Client: What surface does this nanobody cover on its target, adenylosuccinate synthetase from Amniota?

Consultant: Mainly a helical stretch and the loop after it, with aromatic, polar and charged side chains. All structures and binding outcomes here are computed, not measured.

Client: Here is the target sequence: MTLTNVVLCSLALTKLDILDVLDEIKIGVAYKLGGKRIPYFPANQEILQKVEVEYETMPGWKTDTTGARKWEDLPPKAQNYIRCVENHVGVPVKWVGVGKSRESMIQLF

And the starting nanobody, numbered sequentially along the chain: QVQLVESGGGLVQVGGSLRLSCVVSGSVSSHYVDGWYRQAPGKRREMVADINYRGIARYAGSVKGRFTISRDNAKKTSYLQMNNVKPEDTGVYYCRLMHDDDYWGQGTQVTVSS

Structure prediction before any mutation:
């Protein structure tokens, strides 16, 4: 899998602030077929109809993040969400956007 | 019930080295992030380093190249190797375990003396 070779890459996670109002956040962590995890999203349309997404549910933070400028400004539950994304994607999140302006892009490392 | 116990803190000379350990007791799932944070007097707690279950580490800019985080899953232990310490590294160091819930240790004091 070529994505495992992107350890030198990093992610920007934009529009985090749109999640501020949610009670729960669901992250699709795997595809399933017949109750078993599959390694790839199938291209065959007939099989695709039977694919299920396995979700990890996380609590929402219910806090306005648009004023956050550093990692430590983010609510603990938002920090946990970001780390969960990293765990499943396999690369670090370097930037987090909490608004439209350049100043609302938080550099994490 | 999950508990985190830090050890290895103490007095260290400028330019010296110190290794902090954090042992997790209790039942946790295997997909968690180990972190180390520090708090100097009168300042807010700040991230120093963390490492996810895939072994991907990140560091605060102030410690990059000097500190190394690692974990031993068999011992349920994370480590923070602190090399070339500076006076600004003085503070209480807390381990953190982050997954479904957010767990913190009690803290261990690190004091860098000239």
């Amino acid at each position: 899998m070529t994505l495992t070779n992107v350890v030198l890459c990093s992610l920007a996670l934009t529009k985090l602030d749109i999640l501020d109002v949610l009670d729960e956040i669901k992250i699709g962590v795997a595809y399933k077929l017949g109750g078993k995890r599959i390694p790839y999203f199938p291209a065959n349309q007939e099989i695709l109809q039977k694919v299920e997404v396995e979700y990890e549910t996380m609590p929402g933070w219910k806090t306005d993040t648009t004023g956050a400028r550093k990692w430590e400004d983010l609510p603990p539950k938002a920090q946990n969400y970001i780390r969960c994304v990293e765990n499943h994607v396999g690369v670090p999140v370097k930037w987090v956007g909490v608004g439209k302006s350049r100043e609302s892009m938080i550099q994490l490392f | 019930q999950v508990q985190l116990v830090e050890s290895g803190g103490g007095l260290v000379q400028v330019g010296g080295s110190l290794r902090l350990s954090c042992v997790v007791s209790g039942s946790v799932s295997s997909h968690y992030v180990d972190g180390w944070y520090r708090q100097a007097p009168g300042k807010r707690r700040e991230m120093v380093a963390d490492i996810n279950y895939r072994g991907i580490a990140r560091y605060a800019g102030s410690v990059k190249g000097r500190f190394t985080i690692s974990r031993d899953n068999a011992k349920k232990t994370s480590y923070l190797q602190m090399n070339n310490v500076k006076p600004e590294d003085t503070g209480v160091y807390y381990c953190r375990l982050m997954h479904d819930d957010d767990y913190w240790g009690q803290g261990t004091q690190v004091t860098v003396s000239s």

The first trial is R58K, in CDR2. How does it fare?

Consultant: It is predicted to be harmful. The binder's Arg58 rests against the target's Trp71, Arg83 and Phe109, despite sharing Arg83's charge. With lysine, no reliable binding pose emerges. Lysine keeps the charge but lacks arginine's flat end, which may matter for packing here.

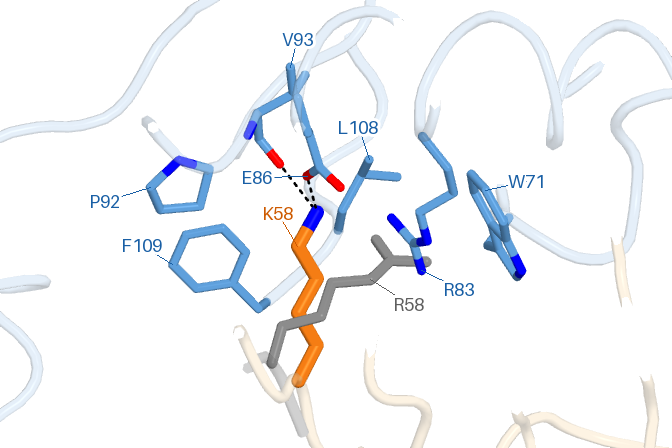
R58K near the target's Trp71, Arg83 and Phe109, with the old side chain gray, the new one orange and target residues blue. These views use one predicted model apiece and draw its polar contacts as dashes; the text goes by what most predictions agree on, which may be fewer bonds.

Client: What about R58T?

Consultant: That scores below the baseline, our best design so far, and cannot be placed with confidence. Threonine removes the charge clash but is probably too short to replace arginine's packing.

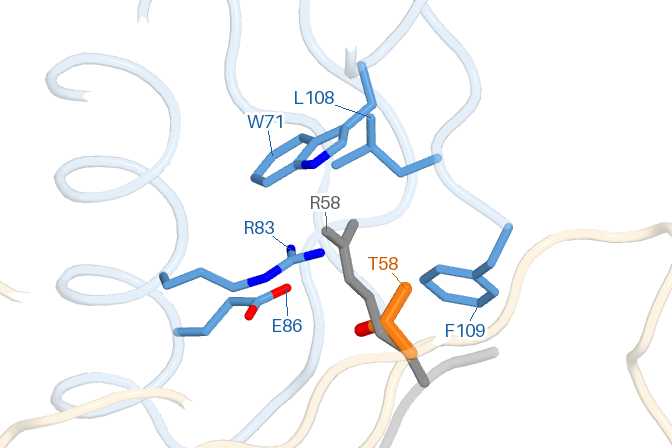
R58T beside the target's Trp71, Arg83 and Phe109.

Client: And R54E with R58K?

Consultant: The pair is predicted to weaken binding. The binder's Arg54, in CDR2, donates a hydrogen bond to the backbone of the target's Asn87, which glutamate cannot do. But R58K alone already leaves the pose uncertain, so R54E's share is unknown.

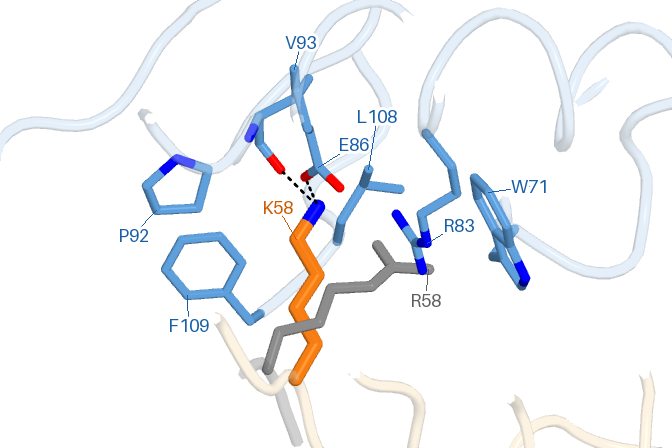
R58K with the target's Trp71, Arg83, Glu86 and Phe109.

Client: The next trial combines N52Q, R58S and D102S.

Consultant: It scores below the baseline, without a dependable pose. In CDR2, Asn52 hydrogen-bonds to the target's Asn87, while CDR3's Asp102 only grazes Pro76. Serine at 58 may share threonine's shortcoming, though the edits cannot be separated.

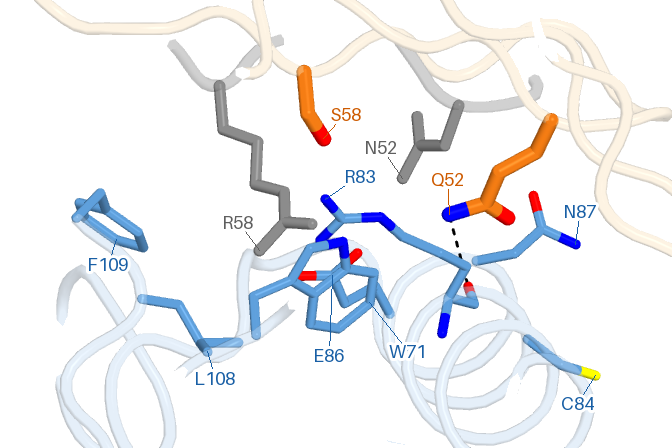
R58S and N52Q near the target's Trp71, Arg83 and Asn87.

Client: What do I56L and D102F do?

Consultant: Together they are predicted to be harmful, and the binder's placement becomes uncertain. Ile56, in CDR2, lies along the target's Gly90, Val91 and Pro92. Leucine's different branching might fit that loop less well, or phenylalanine might be too bulky near Pro76.

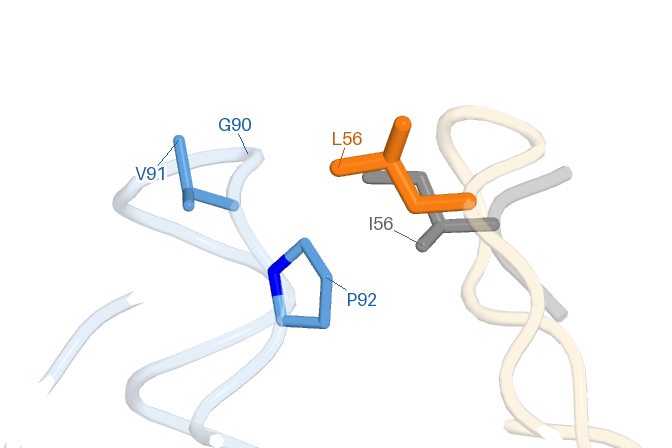
I56L at the target's Gly90, Val91 and Pro92.

Client: How about R58H?

Consultant: It is predicted to strengthen binding, and becomes the baseline. Histidine keeps contact with the target's Arg83 and Phe109, gives up Trp71, and gains a hydrogen bond to Glu86. Elsewhere, the binder's Val33 loses touch with Arg83, and its Met98 with Gln79. A flat, mostly neutral ring plausibly preserves packing that lysine and threonine cannot, while easing repulsion from Arg83.

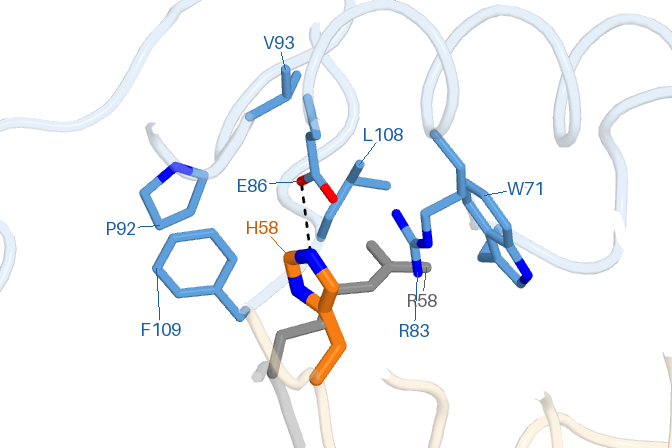
R58H among the target's Arg83, Glu86 and Phe109.

Client: And D50N with Y53R, both in CDR2?

Consultant: They score far below the baseline, with no convincing pose. Asp50 forms a salt bridge with the target's Arg83, and Tyr53 leans on Asn87. Removing the acid while adding a positive charge probably suits Arg83's surroundings poorly.

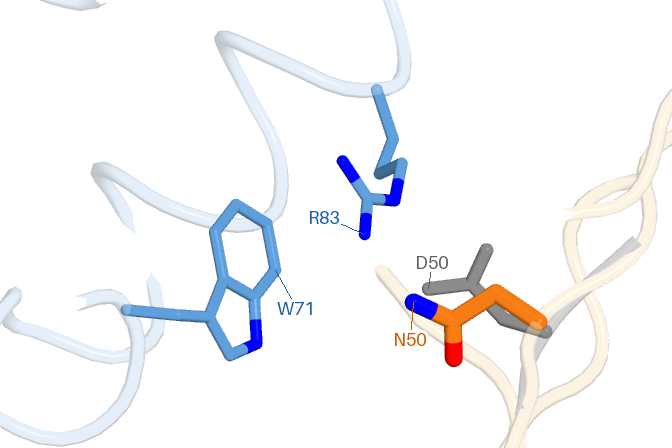
D50N, laid onto the earlier design's pose, near the target's Trp71 and Arg83.

Client: What happens with R54K?

Consultant: It is predicted to be harmless, with no real gain, so Arg54 stays. Lysine keeps the hydrogen bond to the backbone of the target's Asn87 and loses contact with Gly90. Either long donor seems to serve.

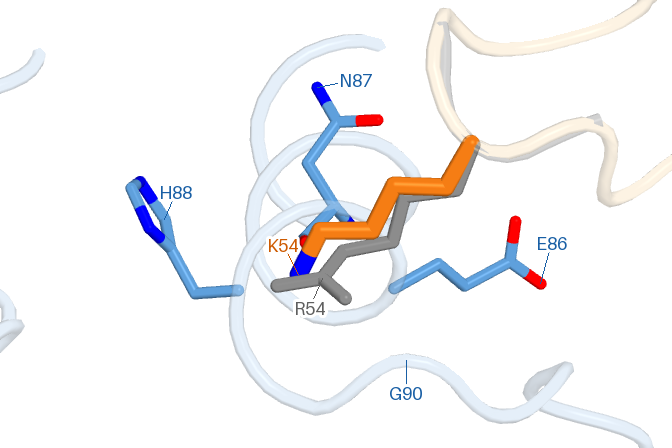
R54K beside the target's Asn87 and Gly90.

Client: And Y53L?

Consultant: This edit is predicted to be helpful and is carried forward. Tyrosine touches the target's Asn87, whereas leucine has no lasting contact. The binder's Val33 regains Arg83, and its Asn52 loses the hydrogen bond to Asn87. These contacts do not clearly explain the gain.

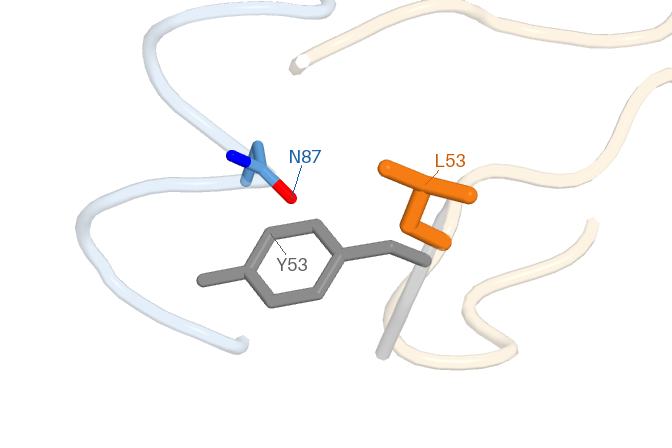
Y53L near the target's Asn87.

Client: Next comes H31F with D50T.

Consultant: The combination is predicted to weaken binding greatly, leaving no trustworthy pose. His31, in CDR1, has no steady partner, while threonine at 50 cannot form the salt bridge to the target's Arg83. That makes D50T the likelier cause, though it is not isolated.

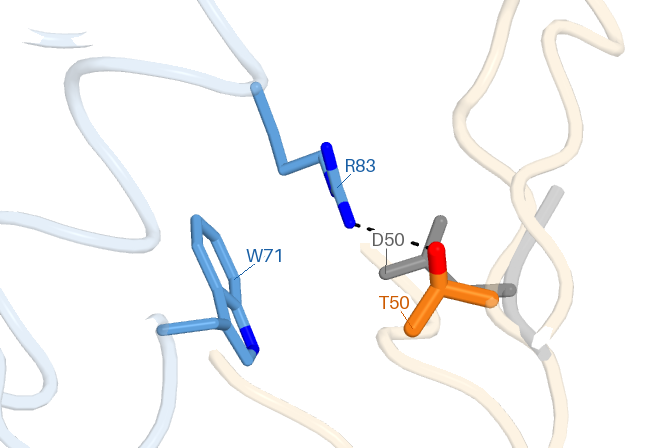
D50T with the target's Trp71 and Arg83.

Client: What does H31K do?

Consultant: It scores level with the baseline and is not kept. Lysine forms a salt bridge with the target's Glu56, where histidine has no stable contact. An exposed ion pair may gain little, since water already satisfies both charges.

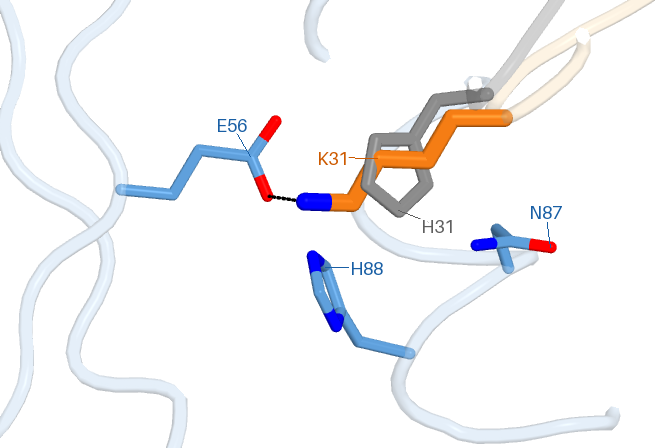
H31K near the target's Glu56, Asn87 and His88.

Client: How about V33T with D100Y?

Consultant: They score above the baseline, and both are adopted. Threonine, similar in shape to valine but more polar, keeps CDR1's contact with the target's Arg83. In CDR3, Asp100 merely brushes Asn80, whereas tyrosine settles against Met58. The binder's Met98 also reaches Trp71. Extra packing may help, but neither edit earns the credit alone.

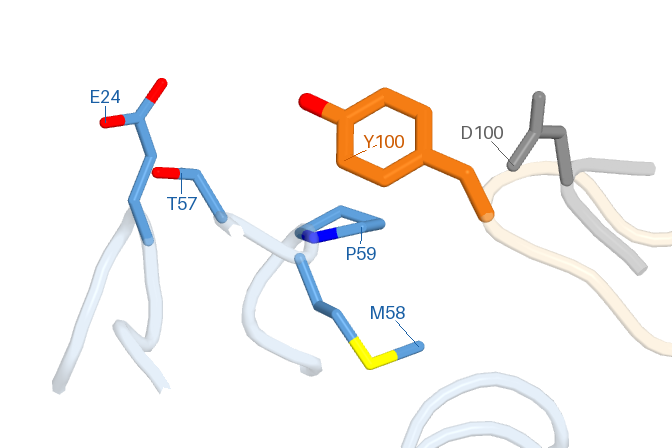
D100Y beside the target's Met58 and Pro59.

Client: What of D50H, L53A and I56T?

Consultant: The predicted harm is large, and the pose is unresolved. Leu53 hardly meets the target's Asn87, but histidine at 50 forfeits the Arg83 salt bridge, and threonine at 56 offers less nonpolar surface to Gly90, Val91 and Pro92. Every trial replacing Asp50 scores far lower, though always alongside other edits.

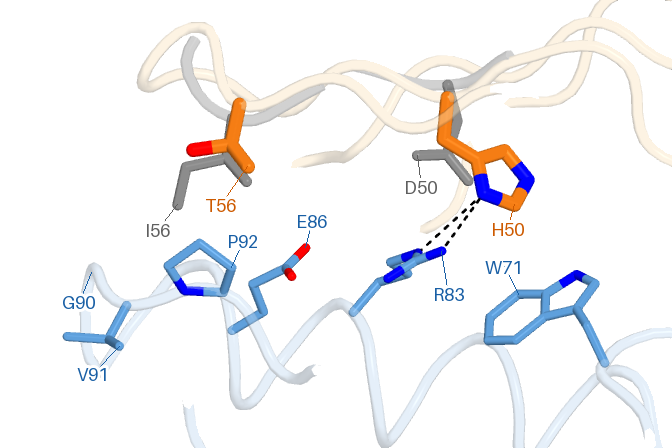
I56T and D50H near the target's Arg83, Gly90, Val91 and Pro92.

Client: And H31T, M98L and Y100D?

Consultant: This set is predicted to strengthen binding and becomes the baseline. Thr31 sits against the target's Asn87, which histidine only skims. In CDR3, Leu98 keeps methionine's contacts with Gln79 and Asn80 but drops Trp71 and Arg83. The restored Asp100 trades Met58 for Pro59 and hydrogen-bonds to Asn80, while the binder's Asp102 now rests on Pro76. CDR3 may be seated better.

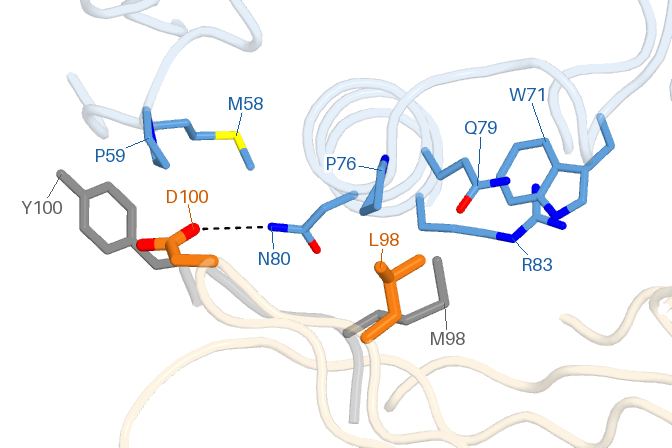
Y100D and M98L near the target's Pro59, Gln79 and Asn80.

Client: What if that leucine is reverted, with L98M?

Consultant: The reversal scores below the baseline, so Leu98 stays. Methionine again reaches the target's Trp71 and Arg83, but the binder's Asp100 loses its bond to Asn80, and Asp102 comes off Pro76. This isolates a benefit from leucine, perhaps because its compact shape lets neighboring residues settle.

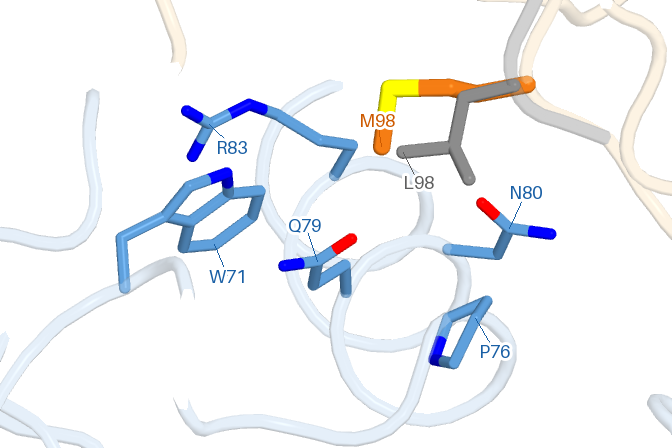
L98M among the target's Trp71, Gln79, Asn80 and Arg83.

Client: And T31L?

Consultant: It is predicted to be harmless but no better, and Thr31 remains. Leucine keeps contact with the target's Asn87 and adds His88. Like the lysine result, this suggests a tolerant position.

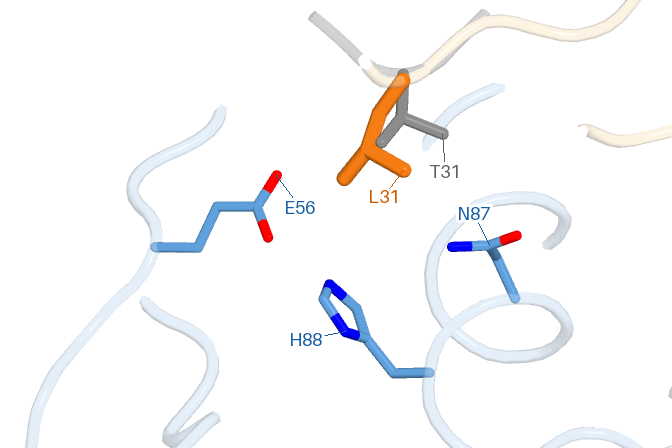
T31L beside the target's Asn87 and His88.

Client: How do T31L, R54L and D100Y fare together?

Consultant: They are predicted to weaken binding and are not kept. Leu31 again touches the target's Asn87 and His88. Leu54 retains Gly90 but cannot hydrogen-bond to Asn87's backbone. Tyr100 leaves Pro59 and Asn80 for Glu56, Met58 and Cys84, and hydrogen-bonds to His88.

Elsewhere, the binder's Thr33 and Asn52 gain bonds to Asn87, and Ile56 reaches Glu86, but His99 loses its backbone bond to Asn80 and Asp102 leaves Pro76. The new contacts apparently fail to repay the losses. T31L alone is neutral, which casts suspicion on the other edits.

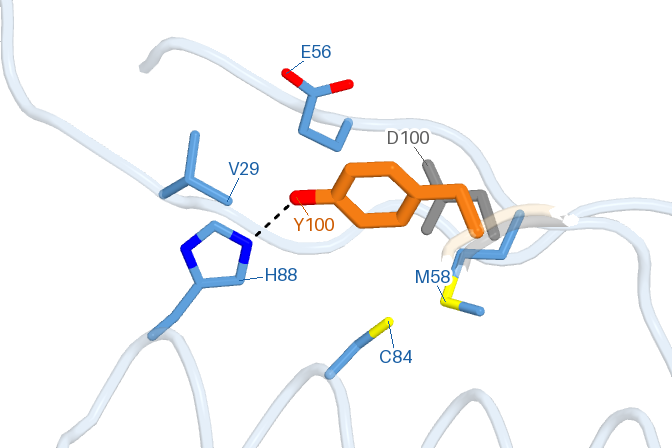
D100Y, with the old binder laid onto the new pose, near the target's Glu56, Met58, Cys84 and His88.

Client: Which design is best overall?

Consultant: The one carrying H31T, V33T, Y53L, R58H and M98L. It scores far above the start, with moderate confidence in its predicted interface.

Its sequence is: QVQLVESGGGLVQVGGSLRLSCVVSGSVSSTYTDGWYRQAPGKRREMVADINLRGIAHYAGSVKGRFTISRDNAKKTSYLQMNNVKPEDTGVYYCRLLHDDDYWGQGTQVTVSS

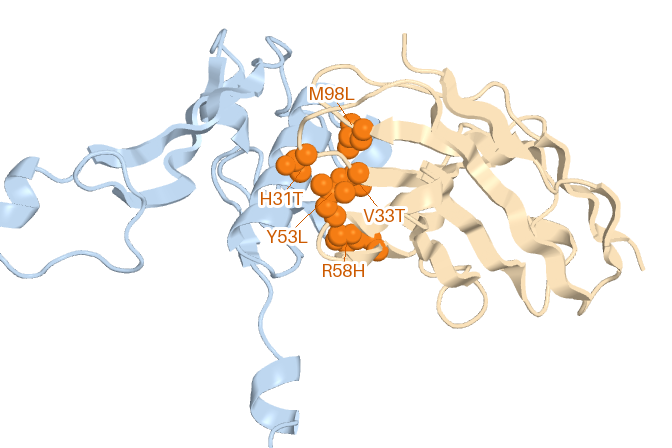
The whole final complex, with the target pale blue, the binder pale orange and side chains that differ from the start as orange spheres.

Client: So what does this target want from a binder?

Consultant: Around the target's Arg83, the predictions favor an acid at binder position 50 and histidine at 58, which also reaches Glu86 and Phe109. They favor a long hydrogen-bond donor at 54 for Asn87's backbone, and leucine over tyrosine at 53. Isoleucine at 56 covers the Gly90 to Pro92 loop, though it is never replaced alone.

In CDR3, they favor leucine at 98, with Arg96 bonding to Gln79, His99 and Asp100 to Asn80, and Asp102 against Pro76. Framework residues Tyr37, Arg44 and Met47 hold the target's Trp71 to Asp73, but their alternatives are untested. Position 31 tolerates variety.

The predictions argue against lysine or small side chains at 58, against losing the acid at 50, and against gaining contacts at the expense of CDR3's hold on Asn80 and Pro76.